The target is a type VI secretion protein from Burkholderiaceae.

Target sequence: MTAQANLDTPIAVDAVLVGNAQLLDMLLGLPSAKWFAQREQLRRDHPKDLNVVSYEVVPGQMIPAAPFAFKGQRAAGVLVFADYQTPGAHRVRLDGGPANAVLLLGDQDLQLRSGPGKQ

Starting minibinder: NSSGFLRIILRVKPPRRPGRDGRGLIESVVSEFRSLLRSERLSRREREGILEAFREIVRILEELGVPFSPADRRAFREIERAARAAR

This is the structural model for those sequences.
């Protein structure tokens, strides 16, 4: 079985607002495949501490997504997971960084692109 | 705090022939940003965020080798001006 980026298949992307620091620490160690496999149970176990907005992103698509999804909400952290078929974290952290980063979905992984901002 | 929230998700497909394959991406970016900036309830902070994101996306297109026509550059300048407009 070969894992590969599928250039024409949508990639699932979850923006996850995390409400407590202990949960955030756990999620920061979680590969994207495990997030997508476990997210329904995690949301059930942490109903007040996980707010999830999901997207399906096709090649060439631009989505003006965040911060309108999390505008004004306080959180311990904000993570983005992307459902790439290859093993890996496929995860970035949005909070504490620049207000206006671009989430760039490439063929093999996502990255957070911004000017002088940092995480 | 949450001030660093992402505004734009962009999925790229590296063009095999940047001059031809990149045209659709430029058109999509210009169209989406024009639509975004016509929203009547953008705050100053939101407009600044849109401008920063737009500039980064133009940088990404340049890194991919996508050439810009004079019309593209004019559209880019118009988008920047609209994002900087104060009300």
């Amino acid at each position: 079985m070969t894992a590969q980026a599928n250039l024409d298949t949508p990639i699932a992307v979850d923006a996850v607002l995390v409400g407590n620091a202990q949960l955030l620490d756990m999620l920061l160690g979680l590969p994207s495949a495990k997030w997508f496999a476990q997210r329904e149970q995690l949301r059930r176990d942490h109903p007040k501490d996980l707010n999830v907005v999901s997207y399906e992103v096709v090649p060439g698509q631009m989505i003006p997504a965040a911060p309108f999804a999390f505008k004004g909400q306080r959180a311990a952290g904000v993570l983005v997971f992307a459902d790439y078929q290859t093993p890996g974290a496929h995860r970035v952290r949005l909070d504490g960084g620049p207000a206006n980063a671009v989430l760039l979905l490439g063929d093999q992984d996502l990255q957070l692109r911004s000017g002088p901002g940092k995480q | 705090n949450s001030s660093g929230f992402l505004r734009i998700i962009l999925r790229v497909k590296p063009p095999r022939r940047p001059g031809r394959d990149g045209r659709g991406l430029i058109e999509s970016v210009v169209s989406e940003f024009r639509s975004l900036l016509r929203s009547e309830r953008l705050s100053r902070r939101e407009r600044e965020g849109i401008l920063e994101a737009f500039r980064e996306i133009v940088r990404i297109l340049e890194e991919l080798g996508v050439p810009f026509s004079p019309a593209d550059r004019r559209a880019f300048r118009e988008i920047e001006r609209a994002a900087r407009a104060a009300r």

All structures and effects on binding here are a prediction model's best guesses, not measurements.

The first candidate is Glu56Trp, in the binder's second helix, where the glutamate lies against target Val102 and Ser114 and forms a salt bridge with target Arg113. With this substitution, the binder is predicted to grip the target far worse than the starting design. No reliable bound structure emerges. Losing the charge pair and adding a bulky ring could both contribute.

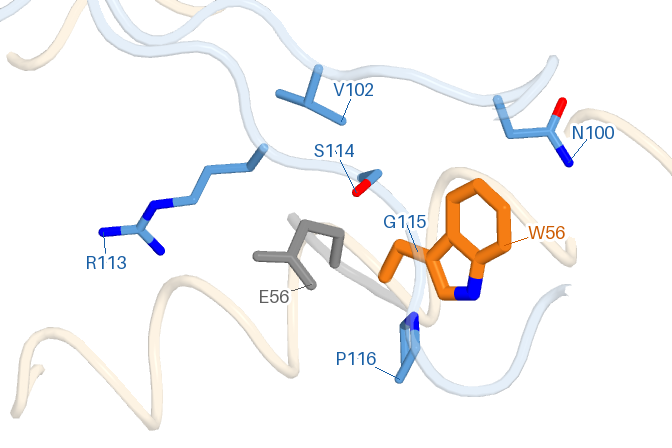
Glu56Trp near target Val102, Arg113 and Ser114, with the old side chain gray, the new one orange and target residues blue. Throughout, dashed lines are the polar contacts of just the one model drawn; a bond that most other predictions lack is treated as absent in the text.

The next candidate combines Glu46Ile and Ile60Gln in the same helix. Glu46 pairs with target Lys71, while Ile60 rests against target Leu104 and Arg113. The combination appears highly detrimental to predicted binding. The binder cannot be placed with confidence, and either the lost salt bridge or a polar amide in a hydrophobic contact might be responsible.

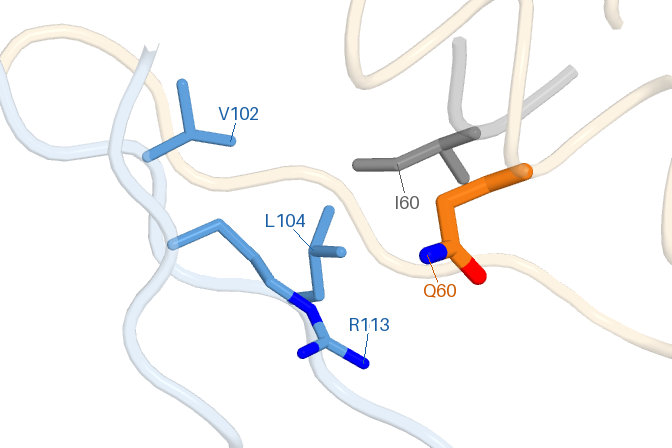
Ile60Gln with target Val102, Leu104 and Arg113.

Leu25Arg changes a residue in the binder's first helix that touches target Gly60. With it in place, the binder is predicted to underperform the starting design. The arginine finds no lasting partner, and although new contacts appear elsewhere, binder Arg7 and Val12 lose backbone hydrogen bonds to the target. A charge here may unsettle the binder's strand.

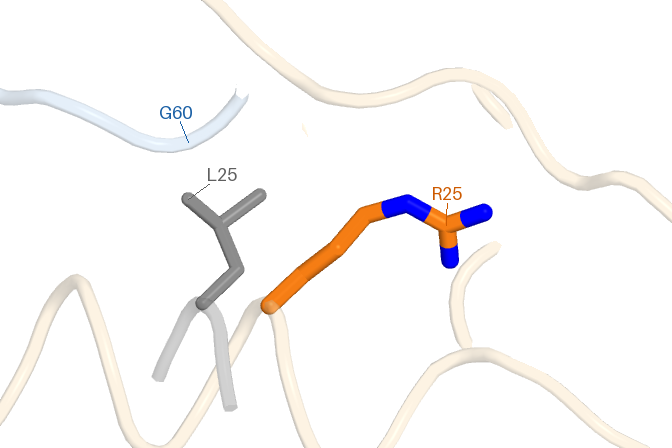
Leu25Arg beside target Gly60.

One helical turn along, Ser28Arg replaces a serine that only grazes target Gly60. Following this substitution, the binder is expected to bind more strongly. The arginine lies against target Gln61, so its length probably bridges a gap that serine cannot. Ser28Arg is carried forward in the best design so far.

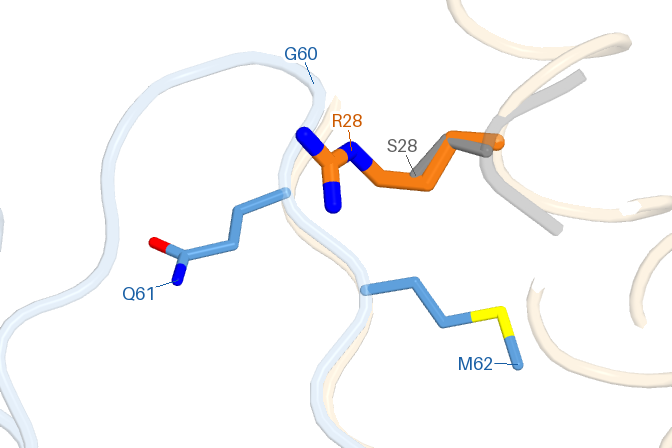
Ser28Arg with target Gly60, Gln61 and Met62.

The binder is next changed by Leu36Thr, at a first-helix leucine that leans on target Pro64. What follows for predicted binding is impairment. Threonine keeps no consistent contact with the target, and binder Glu52 loses its hydrogen bond to target Asn100. The shorter, more polar side chain is probably a poor cover for the proline ring.

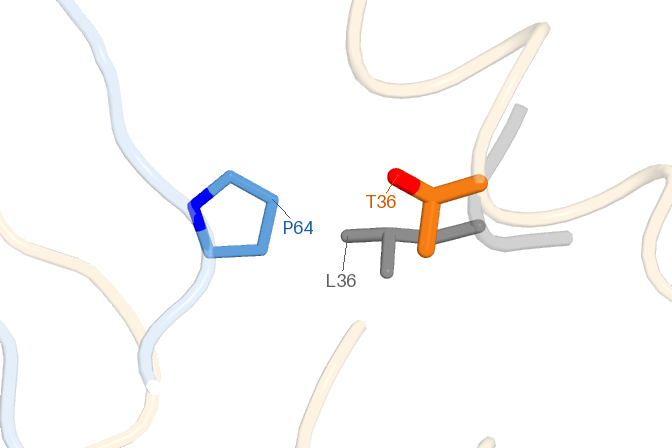
Leu36Thr beside target Pro64.

Lys13Glu and Ile79Val come together. Lys13, in the loop after the binder's strand, forms a salt bridge with target Asp8; Ile79, in the third helix, has no regular target partner. With both substitutions, the modelled binder grips the target far worse. Glu13 merely brushes target Pro59 and Gly60, and binder Val12 lets go of target Leu104 and Leu105. Reversing the charge near an aspartate is the likelier cause, though Ile79Val is not tested separately.

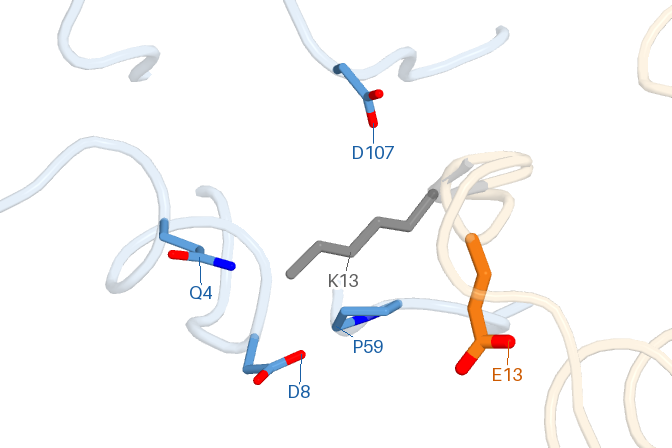
Lys13Glu with target Asp8, Pro59 and Asp107.

Another candidate pairs Ile9Ala with Glu63Phe. On the binder's strand, Ile9 nestles among target Tyr55, Val57, Ala65, Leu103 and Leu105, while Glu63 in the second helix pairs with target Arg113. The changes appear severely detrimental to computed binding. No trustworthy complex results, plausibly because a hydrophobic anchor and a salt bridge disappear at once.

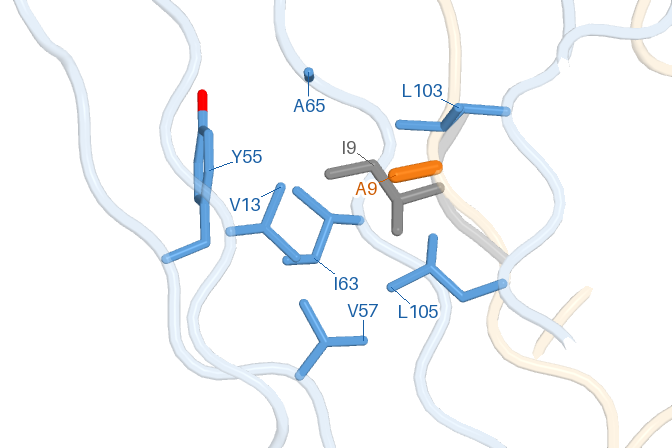
Ile9Ala among target Tyr55, Val57, Leu103 and Leu105.

Glu56Tyr returns to the binder glutamate that touches target Val102 and pairs with target Arg113. With tyrosine in place, the binder is predicted to fall far short of the best design so far. Its position on the target is again uncertain. Two aromatic replacements now behave alike, suggesting that this site needs the negative charge, has little room for a ring, or both.

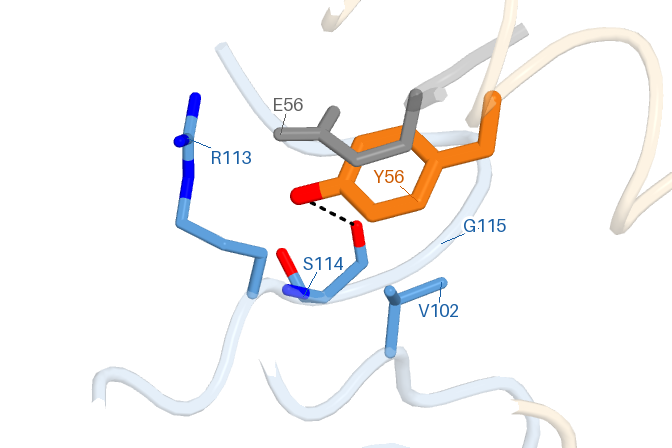
Glu56Tyr with target Val102, Arg113 and Ser114.

Ile8Phe alters a binder strand residue that touches target Met62 and makes backbone hydrogen bonds with target Ala101 and Leu103. Following the change, the binder is expected to bind about as strongly as before. The ring keeps Met62 and reaches target Pro64, but binder Leu36 loses that same proline, and position 8 no longer bonds to Ala101. Gains and losses seem to cancel, and the substitution is not kept.

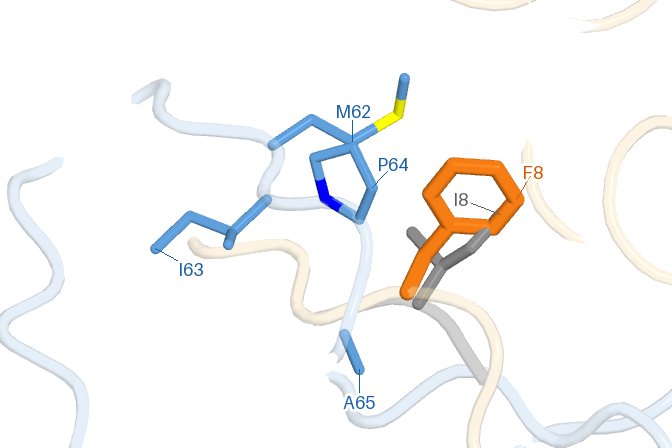
Ile8Phe with target Met62, Ile63 and Pro64.

The same isoleucine, lying against target Met62, is then changed by Ile8Thr. The predicted consequence is impaired binding. Threonine still touches Met62, and binder Leu36 again loses target Pro64, but this time position 8 does not pick it up. The site seems to prefer a larger nonpolar side chain.

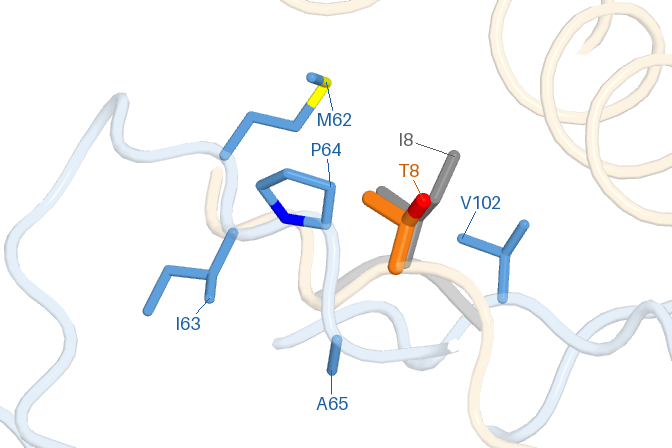
Ile8Thr with target Met62, Pro64 and Val102.

Lys13Tyr and Arg16Tyr both fall in the binder's loop, where Lys13 pairs with target Asp8 and Arg16 makes no persistent contact. With these substitutions, the binder is predicted to grip the target worse. Tyr13 settles against target Pro59, while Tyr16 finds no partner. The ring contact may not repay the lost salt bridge, although the two substitutions cannot be separated.

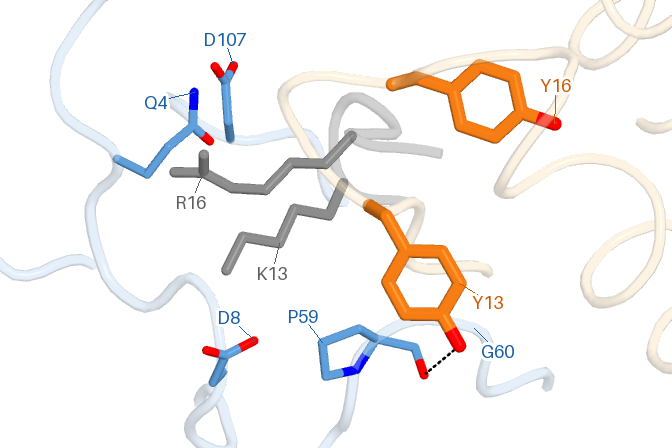
Lys13Tyr and Arg16Tyr with target Asp8, Pro59 and Asp107.

Leu6His sits near the start of the binder's strand, where leucine only skims target Ala99, Asn100 and Ala101. It appears detrimental to modelled binding. Histidine's contacts are similarly faint, and binder Glu52 loses its hydrogen bond to target Asn100. Such light contacts explain little, but leucine may help hold the strand in position.

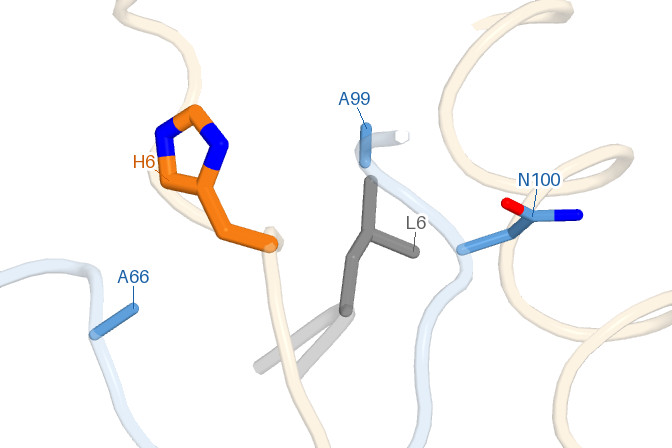
Leu6His near target Ala66, Ala99 and Asn100.

Leu6Ser puts a small polar residue at that same lightly touching position. With serine in place, the binder is predicted to underperform the best design so far by a wide margin. It gains a backbone hydrogen bond to target Ala99, yet binder Ile9 loses target Ala65 and the bond from binder Glu52 disappears again. Both replacements suggest that hydrophobic character matters at position 6, perhaps for the binder's own fold.

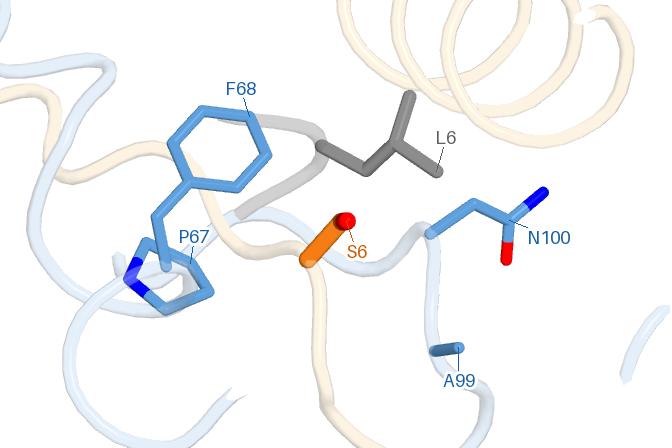
Leu6Ser near target Phe68, Ala99 and Asn100.

Ile57Phe enlarges a residue in the binder's second helix that rests on target Val102. Following this substitution, the binder is expected to bind far more weakly. Phenylalanine holds no stable target contact, and binder Leu10 parts from target Met62. The ring probably fits badly in the space isoleucine fills, even though both are hydrophobic.

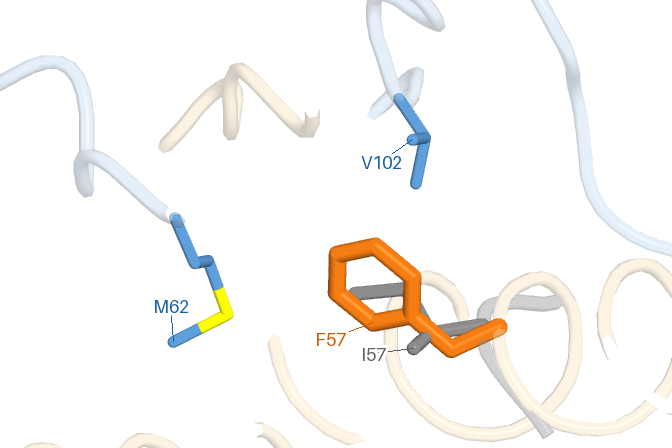
Ile57Phe with target Met62 and Val102.

The binder's strand is next changed by Arg11Tyr. The arginine hydrogen-bonds to the backbone of target Thr9 and Val57, lies against nonpolar target residues including Pro59 and Leu105, and pairs its own backbone with target Gly60 and Gln61. What follows for predicted binding is essentially no net effect. The binder nevertheless shifts: Tyr11 touches target Gln61 and Met62, and its backbone pairs with target Leu103 and Leu105. Fresh contacts, such as binder Leu6 against target Val78 and Leu94, may offset those lost. The substitution is not kept.

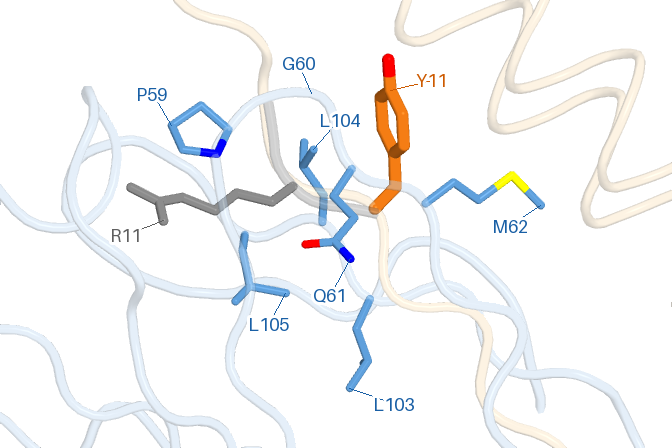
Arg11Tyr with target Gln61, Met62, Leu103 and Leu105.

The next candidate joins Val12Asp with Glu32Pro. Val12, on the binder's strand, rests against target Leu104 and makes a backbone hydrogen bond with target Leu105, while Glu32 in the first helix touches target Met62. With both substitutions, the binder is predicted to grip the target far worse. No dependable bound structure is found. A charge against a hydrophobic surface could be the cause, as could proline's tendency to disrupt a helix.

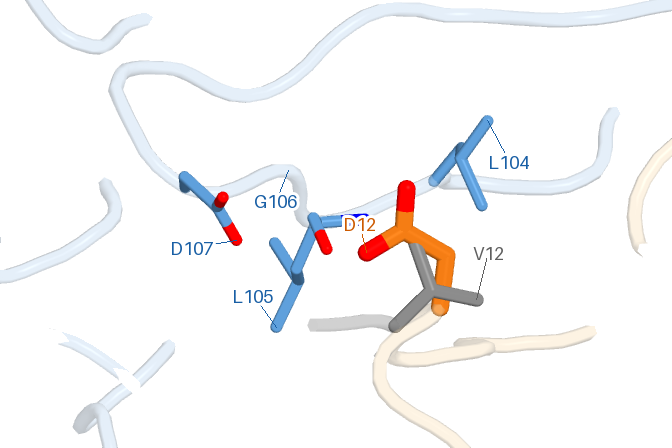
Val12Asp with target Leu104, Leu105, Gly106 and Asp107.

Ile9Tyr and Arg11Ile change two binder strand positions together. Ile9 occupies the hydrophobic patch around target Tyr55, Val57 and Leu103, while Arg11 reaches the backbone of target Thr9 and Val57. The pair appears highly beneficial to predicted binding, and both substitutions are kept. Tyr9 now lies against target Met62, Ala65 and Val102 and hydrogen-bonds to target Asn100, while Ile11 meets target Met62 and Leu104.

The strand has in effect slipped by one residue. Binder positions 9 and 11 take over the backbone pairing that 8 and 10 had, and binder Leu10 and Val12 inherit the pairing of 9 and 11. Because side chains alternate sides along a strand, each now meets a different surface. The new arrangement probably matches hydrophobic groups better, and it brings binder Phe5 and Leu6 onto target Ala69 and Phe70. Arg11Tyr gives a similar shift without a gain, so moving alone seems insufficient, and neither substitution can take sole credit.

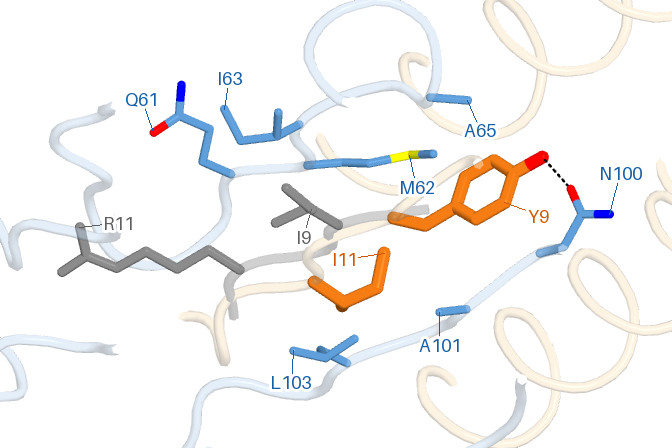
Ile9Tyr and Arg11Ile with target Met62, Ala65, Asn100 and Leu103, the old binder laid onto the new pose.

The best design overall carries Ile9Tyr, Arg11Ile and Ser28Arg. It is predicted to bind far better than the starting design, and its interface is modelled with confidence.

Final sequence: NSSGFLRIYLIVKPPRRPGRDGRGLIERVVSEFRSLLRSERLSRREREGILEAFREIVRILEELGVPFSPADRRAFREIERAARAAR

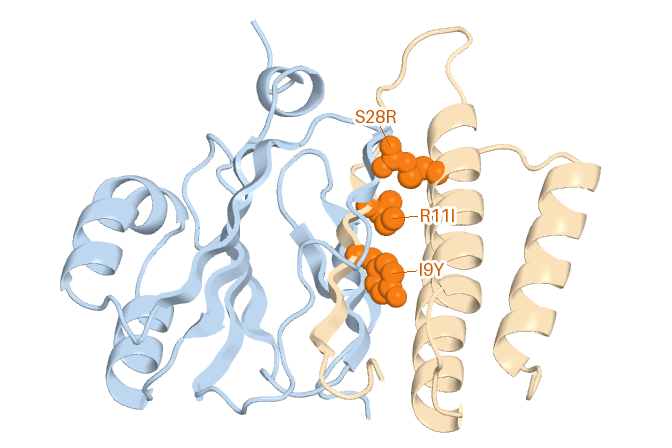
The whole final complex, with the target pale blue, the binder pale orange and the side chains that differ from the start as orange spheres.

For this target, the predictions favor a binder strand that makes backbone hydrogen bonds along both edges: to target Ala99, Ala101, Leu103 and Leu105 on one, and target Gly60, Gln61 and Ile63 on the other. Its side chains are mostly hydrophobic. Binder Leu6, Ile8, Leu10 and Val12 cover a surface running from target Phe70 and Leu94 to Leu103 and Val57, while an aromatic residue at binder position 9 and a branched aliphatic one at 11 flank target Met62.

Around the strand, the predictions favor acidic residues at binder positions 56 and 63 facing target Arg113, and aliphatic ones at 57 and 60 against target Val102 and Leu104. A long side chain suits position 28, where arginine ends up hydrogen-bonded to the backbone of target Met62. A positive charge seems to suit position 13, whose lysine pairs with target Asp107 in the final complex.

The predictions disfavor aromatic rings at binder positions 56 and 57, and polar or charged replacements at 6, 8, 25 and 36. Those lessons come from before the strand shifts, so they are likeliest to hold where the contacts persist, as at 56 and 57. Combinations that remove the binder's salt bridges, or put a charge on a hydrophobic strand position alongside a proline in a helix, are also predicted to cost binding.